# Side-chain requirements for a minibinder against a Gilliamella DUF3077 protein

A binder to this site on the DUF3077 domain-containing protein from Gilliamella has to reconcile two kinds of chemistry. The largely helical surface presents aliphatic and aromatic side chains, which tend to seek cover from water, alongside carboxylates, which need either water or a polar partner.

Target sequence: MYNPVNYLLSTSASKEELREVLSIANDGIGAIADTLRCADLTTVDDETMNQFGSALLILKGVIENAFIKMEESTNE

Starting minibinder, 76 residues: SDLEDEGYNKLDEAHESVERSSISEEKKEPSRRQLDRMERRLDRIVDDEDEEDDERRRRKIFAVLLPVTPIASLLQ

Structure prediction before any mutation:
Amino acid sequence: MYNPVNYLLSTSASKEELREVLSIANDGIGAIADTLRCADLTTVDDETMNQFGSALLILKGVIENAFIKMEESTNE
Amino acid sequence: SDLEDEGYNKLDEAHESVERSSISEEKKEPSRRQLDRMERRLDRIVDDEDEEDDERRRRKIFAVLLPVTPIASLLQ
């Protein structure tokens, strides 16, 4: 099984890849948010809710890494 | 590739999960739009013949899979 945490949290990405992955991550946060606002959550088990939480934490990490990379580029 | 196939399978599962939900059609529409946007992201990644770096391609696909996977599990 692929380990998406290692792929998404890599700090070696180019600016172009970082911008694209950040854009995809932003769309993914929107998808989670809209689904949670509109879904009937009374039938959702704990594992599925943990998966949403884990996804959000990883996407947050991607955004944080993007900011770190952008700050490094600005200082050069 | 197996990862691309997994991406489309998970998107199909997420669409089915939203459609099988007992919520009103009006409340399903935001989730449909977000899943359609994620599918367009995957289409662009798959169709990008200029992207030769397989690791970069896999990172983009994982960025799509991560938020879609718990949506696919919502009603299973």

The binder meets the target through its second and third helices and one loop residue. Each trial compares a variant with the baseline, meaning the best design up to that point. All structures are computed, and every gain, loss or lack of change in binding is likewise an estimate from computation, with no measurement behind it.

## The third helix and its neighbours

Trial 1 makes the edit R56→E in the third helix, where the arginine forms a salt bridge with target E17. Predicted binding is essentially unchanged, and the edit is not kept. The new glutamate lies near the like charge of target E17, while binder E55 gains a hydrogen bond to target Y7. That bond may compensate, or the salt bridge may contribute little.

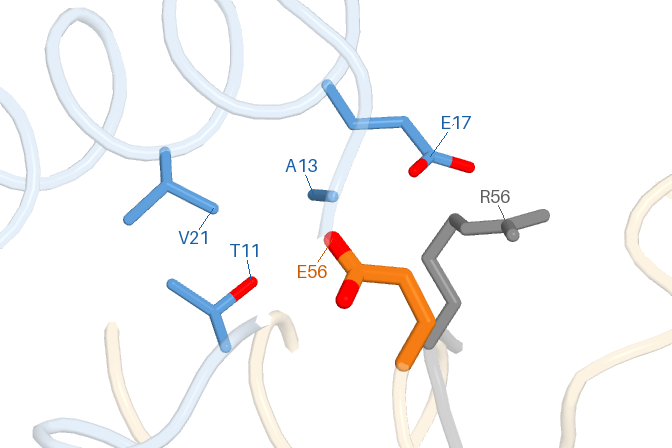
R56→E with target T11, A13, E17 and V21, the old side chain in gray, the new one in orange and target residues in blue. The close-ups each come from a single predicted structure, whose polar contacts are dashed; the text goes by what most predictions agree on, which may be fewer bonds.

Trial 2 introduces A63→K further along the helix, replacing a methyl group that rests against target I24. The variant is predicted to bind more weakly and is set aside. It cannot be placed reliably on the target, so the lysine's contacts are unknown, but a charge would plausibly be costly in these nonpolar surroundings.

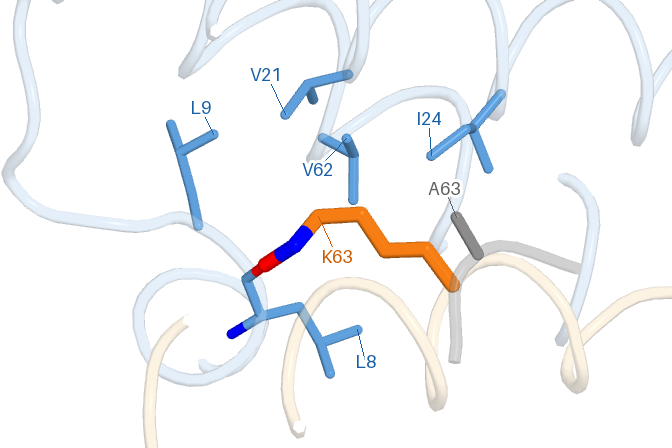
A63→K among target L8, L9, V21, I24 and V62.

Trial 3 combines F62→L and I71→L, both in the third helix. The phenylalanine touches target Y2, Y7 and L8, and the isoleucine touches target A31, T35 and F52. Predicted binding is greatly reduced, and no dependable model of the complex emerges. Leucine preserves nonpolar character at both positions, which suggests that size or shape matters at one or both.

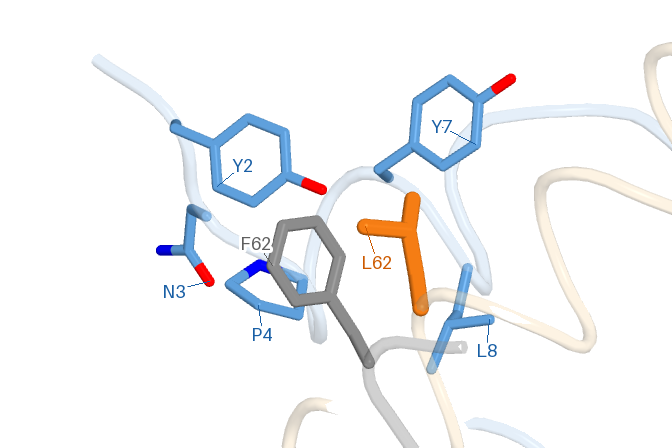
F62→L beside target Y2, N3, P4, Y7 and L8.

In trial 4, M38→L alters a second-helix residue lying over target D27 and G28, and P70→Q alters a third-helix residue lying against target Q51 and F52. This pair is predicted to bind far more weakly, so the starting design remains the baseline. The bound arrangement is uncertain. A flexible amide may be a poor substitute for proline beside an aromatic ring, although the two edits cannot be separated here.

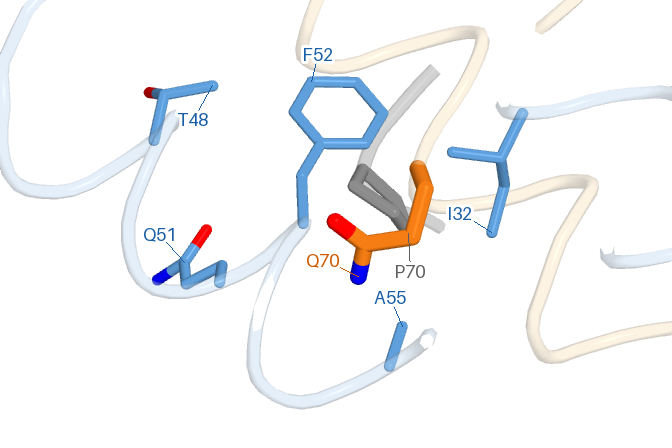
P70→Q with target I32, T48, Q51, F52 and A55.

Trial 5 pairs M38→L with A63→L, changing the methionine over target D27 and G28 and the alanine next to target I24. Predicted binding is greatly improved, and both edits enter the baseline. Binder L38 retains the contact with target D27, L63 reaches target L8, V21, I24 and V62, and binder V64 now also meets target I24. The likeliest explanation is that leucine fills a hydrophobic recess left open by alanine, but neither edit is tested alone.

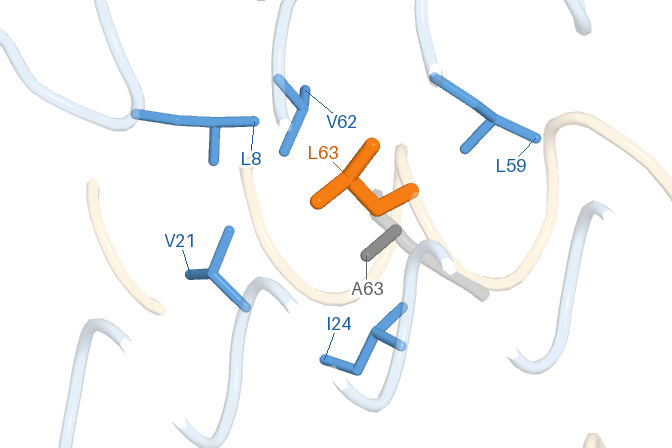
A63→L among target L8, V21, I24, L59 and V62.

Trial 6 applies P70→L to the proline facing target Q51 and F52. The variant is predicted to bind more weakly, and proline stays. Leucine keeps both partners and adds target I32, but contacts shift elsewhere: binder L74 and L75 gain target T35, while binder Q34 and L38 lose target G30 and D27, respectively. Proline's compact ring and restricted backbone may help set how the helices sit on the target.

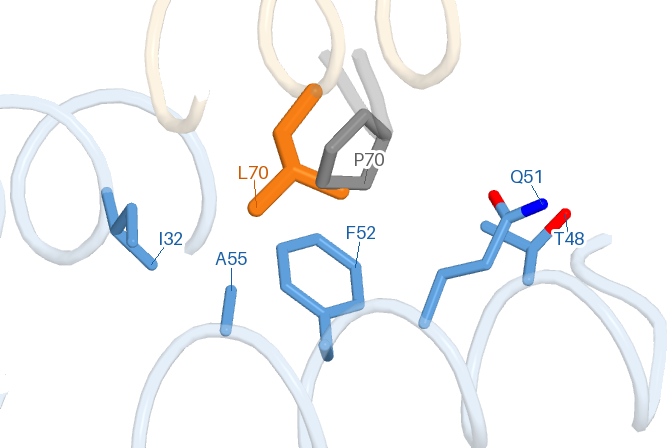
P70→L beside target I32, T48, Q51, F52 and A55.

The edit in trial 7 is L66→Y, at a third-helix leucine that covers target A55, I58 and L59. There is no appreciable change in predicted binding, and the baseline keeps leucine. Tyrosine retains target I58 and extends to target M1, Y2 and P4, forming a hydrogen bond to the Y2 backbone. These gains seem to balance the losses, which include the hydrogen bond from binder R41 to target S23.

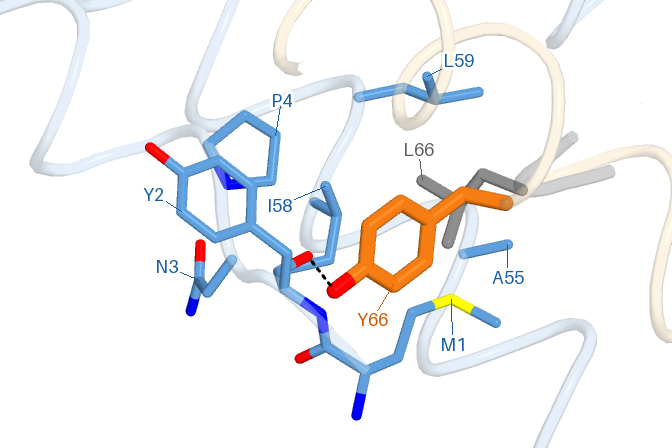
L66→Y with target M1, Y2, N3, P4, A55, I58 and L59.

## The second helix and the adjoining surface

Trial 8 joins S31→R in the second helix with L63→F in the third. The serine is hydrogen-bonded to target T35, and the leucine sits among target L8, V21, I24 and V62. Predicted binding is sharply reduced, and the binder's placement is too uncertain to assign contacts. A rigid phenyl ring may overfill the recess, a long charged arginine may suit its site poorly, or both.

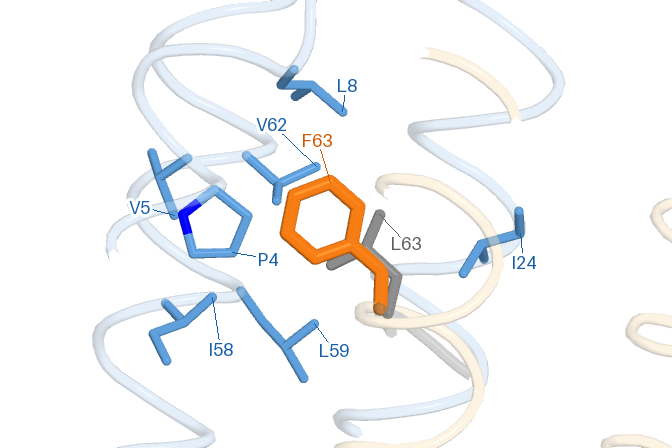
L63→F among target P4, V5, L8, I24, I58, L59 and V62.

Trial 9 makes the adjacent edits P30→Y and S31→K, where proline touches target D34 and serine bonds to target T35. The resulting design is predicted to bind much more weakly and is dropped. Each new side chain only grazes its predecessor's partner, and binder I23 and Q34 lose target C38 and G30, respectively. The longer residues apparently fail to settle against this helix, though their individual shares are unknown.

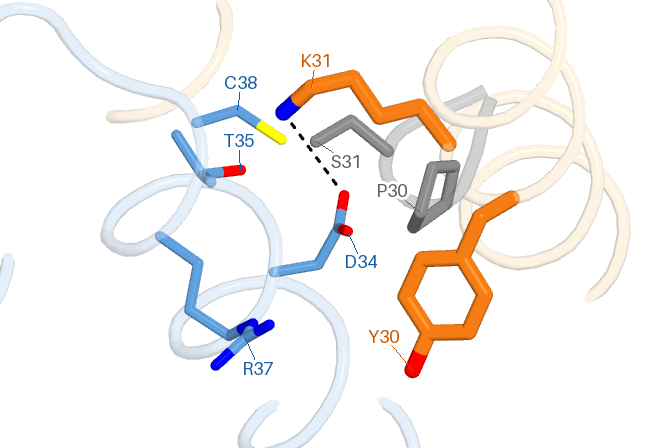
P30→Y and S31→K opposite target D34, T35, R37 and C38.

Trial 10 tests Q34→F. This second-helix glutamine lies across target G30, A31 and D34 and forms a hydrogen bond with the aspartate. Predicted binding is reduced, leaving the baseline as it is. Phenylalanine covers the same residues without the hydrogen bond, and binder R37 loses target D27. Covering a carboxylate while removing its polar partner is a likely cost.

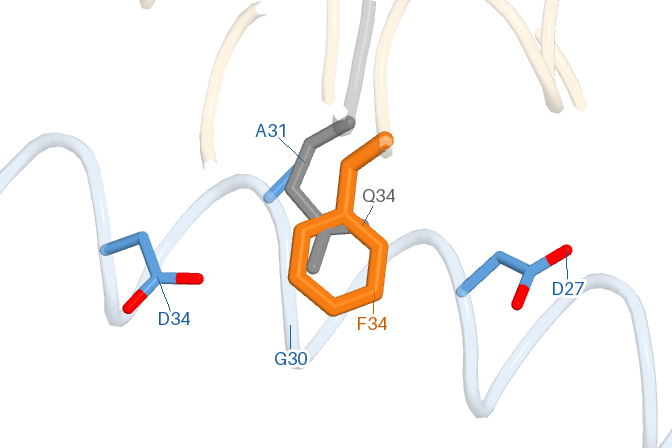
Q34→F over target D27, G30, A31 and D34.

In trial 11, S31→Y alone replaces the serine bonded to target T35. The variant is predicted to bind more weakly and is not retained. Tyrosine leans on the threonine without a hydrogen bond, binder P30 shifts from target D34 to C38, and binder I23 and Q34 again lose contacts. The large ring may be displacing its neighbours.

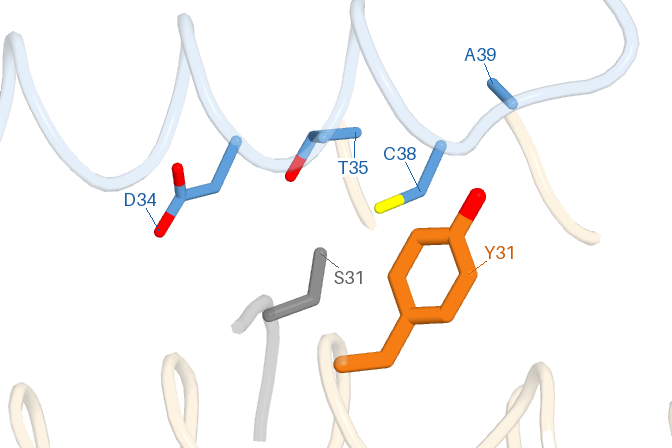
S31→Y with target D34, T35, C38 and A39.

## The two ends of the interface

Trial 12 makes the edit K60→N in the third helix, at a lysine that forms a salt bridge with target E20. Predicted binding stays about the same, and lysine is kept. Asparagine hydrogen-bonds to target E20 and touches target I24, while binder R56 switches its salt bridge from target E17 to E20. This polar region appears able to exchange partners at little cost.

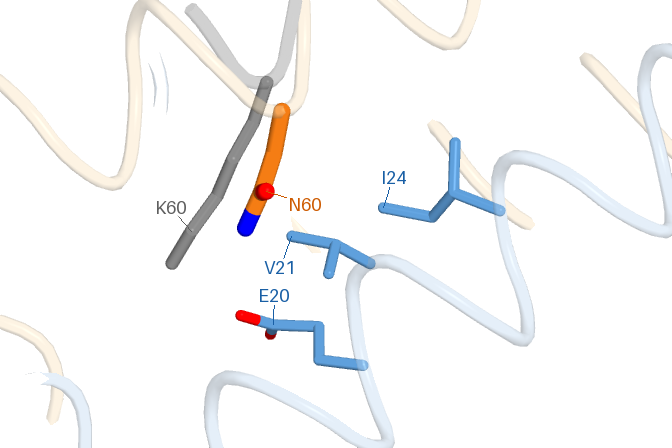
K60→N beside target E20, V21 and I24.

Trial 13 introduces I23→L in the binder loop, where isoleucine contacts target C38. The variant is predicted to bind more tightly and becomes the baseline. Leucine meets target A39 instead, binder P30 picks up target C38, and binder L74 adds target L41 and T48. Because the two side chains are isomers, the benefit probably comes from shape, with the relocated branch allowing a closer fit around the target loop.

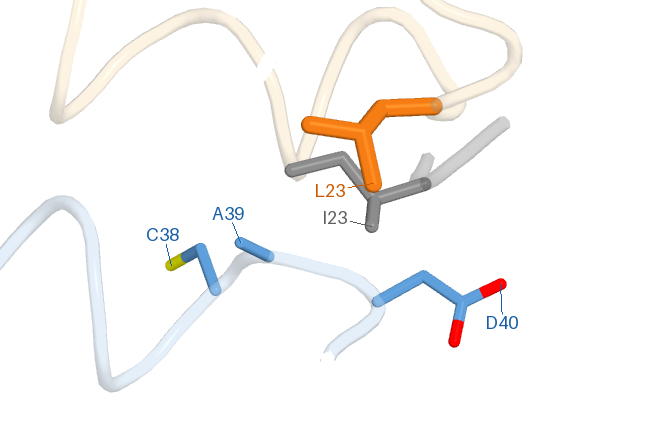
I23→L next to target C38, A39 and D40.

## The faces of the paired helices

Trial 14 combines P67→A and P70→A in the third helix. The first proline lies against target G28 and I32, the second against target Q51 and F52. Predicted binding is greatly reduced, with no trustworthy bound structure to inspect. Alanine offers less surface and frees the backbone from the ring's constraint, and either effect could matter at either position.

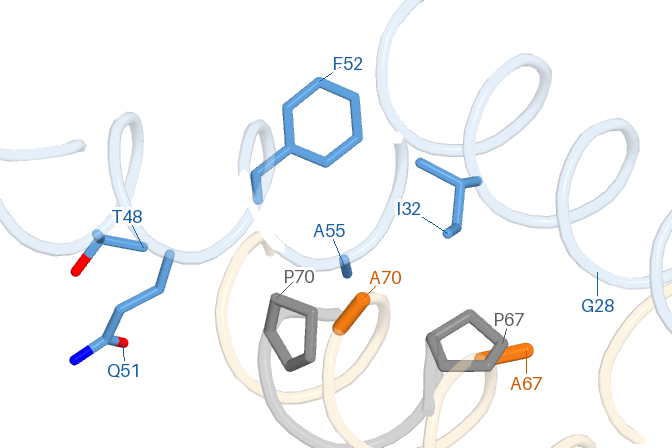
P67→A and P70→A with target G28, I32, T48, Q51, F52 and A55.

Trial 15 applies L63→E to a leucine that, in the current baseline, touches target I24, L59 and V62. This design is predicted to bind far more weakly, so leucine stays. Glutamate keeps target I24 and makes a modelled hydrogen bond to the backbone of target A25, but leaves the other two partners. Binder L66 also loses target A55. As with lysine here, the probable penalty is removing a charged group from water into a hydrophobic site.

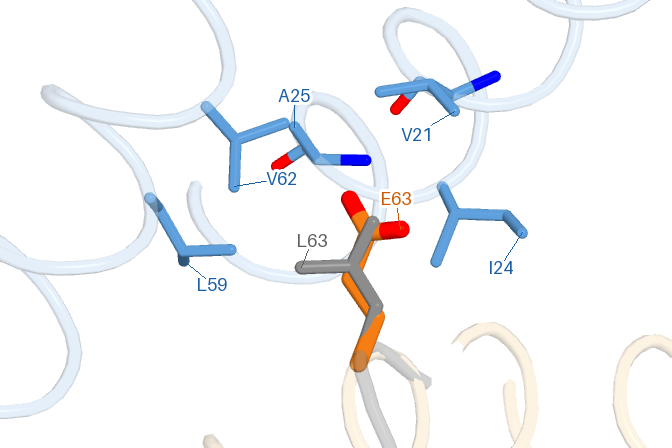
L63→E among target V21, I24, A25, L59 and V62.

In trial 16, P70→A is made alone, at the proline beside target Q51 and F52. Predicted binding is much reduced, so this edit is damaging even with binder P67 intact. Alanine reaches only target F52, and binder Q34, L38 and V64 lose target G30, D27 and I24, respectively. Since both a larger and a smaller nonpolar residue fall short, proline's particular geometry seems to be what counts.

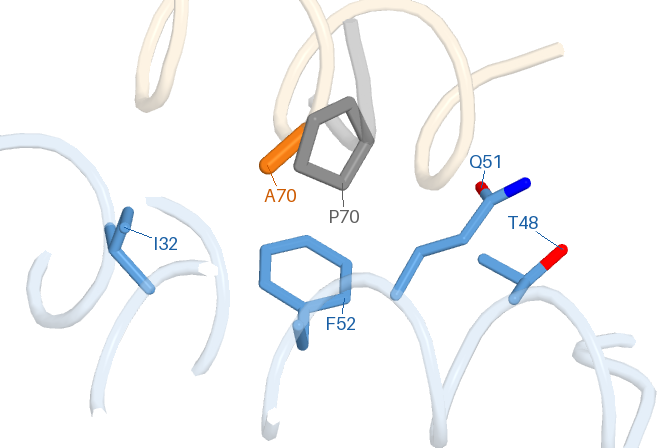
P70→A beside target I32, T48, Q51 and F52.

Trial 17 tests S31→I at the serine hydrogen-bonded to target T35. Predicted binding is improved, and the edit is carried forward. Isoleucine gives up that bond but fits against both target T35 and C38, while binder R41 loses its hydrogen bond to target S23. A compact, branched side chain may complement the threonine methyl group and the cysteine without the bulk of tyrosine.

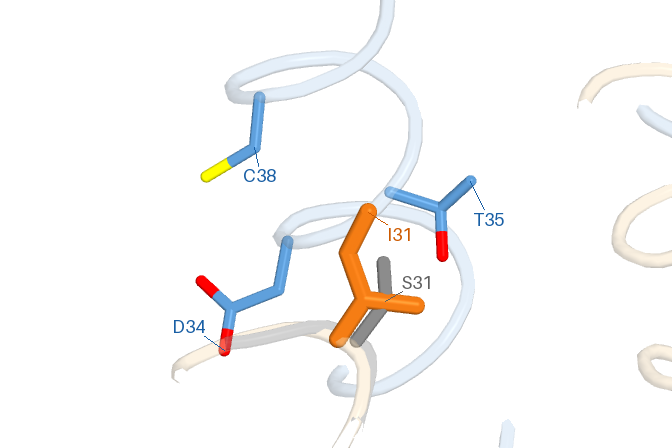
S31→I with target D34, T35 and C38.

Trial 18 makes Q34→F on this updated baseline, where glutamine still spans target G30, A31 and D34 and bonds to the aspartate. Once more the variant is predicted to bind more weakly, and glutamine remains. The ring additionally reaches target D27, but the hydrogen bond disappears and binder R41 loses target I24. The same outcome in two backgrounds supports the inference that this acidic stretch prefers a hydrogen-bond donor.

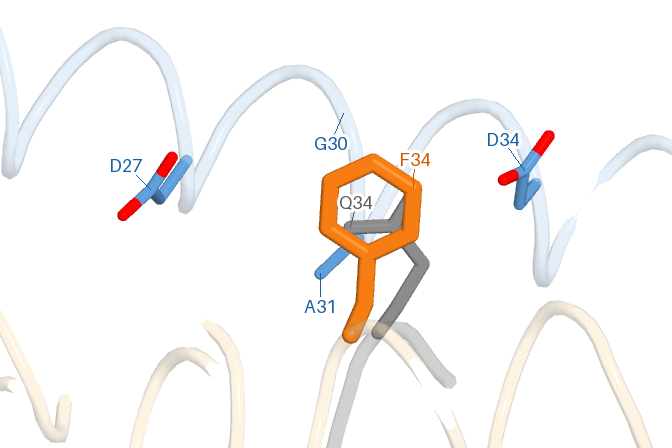
Q34→F with target D27, G30, A31 and D34.

## The interface as a whole

The best design is that of trial 17, which carries I23→L, S31→I, M38→L and A63→L. Its interface is modelled with confidence, and it is predicted to bind far more tightly than the starting design.

Its sequence: SDLEDEGYNKLDEAHESVERSSLSEEKKEPIRRQLDRLERRLDRIVDDEDEEDDERRRRKIFLVLLPVTPIASLLQ

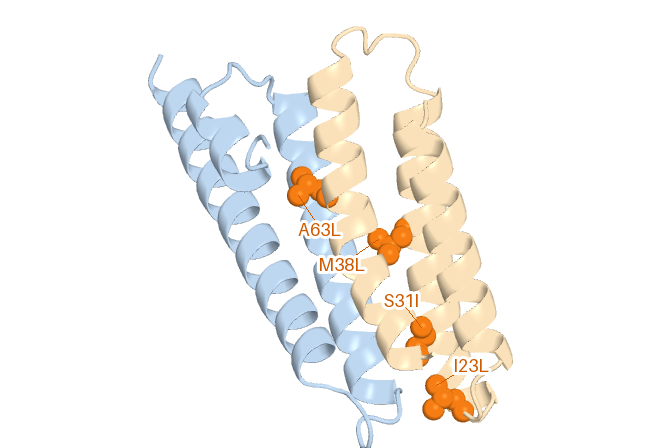
The whole final complex, with the target in pale blue, the binder in pale orange and the side chains that differ from the start as orange spheres.

The predictions favor a closely fitted nonpolar face on the binder's third helix. Position 63 suits leucine, which in the final model touches target P4 and V62, and position 70 suits proline, against target Q51 and F52. Binder F62, P67 and I71 are worth preserving, although each is changed only alongside another edit. Binder L66 and L74 extend this face, and position 66 also accepts tyrosine.

In the binder's loop and second helix, the predictions favor leucine at 23 and isoleucine at 31, near target T35, C38 and A39, together with glutamine at 34 to partner target D34. Leucine at binder position 38 is compatible, but its own contribution is unresolved. The salt bridges from binder positions 56 and 60 appear individually replaceable.

The edits to avoid, on these predictions, are a charge at binder position 63, replacement of the proline at 70, and an aromatic ring at 31 or 34. Long basic residues at 31 and aromatic ones at 30 or 63 are also suspect, though only from paired edits. Overall, the modelled target rewards nonpolar side chains of matching shape, with a polar partner retained for its D34.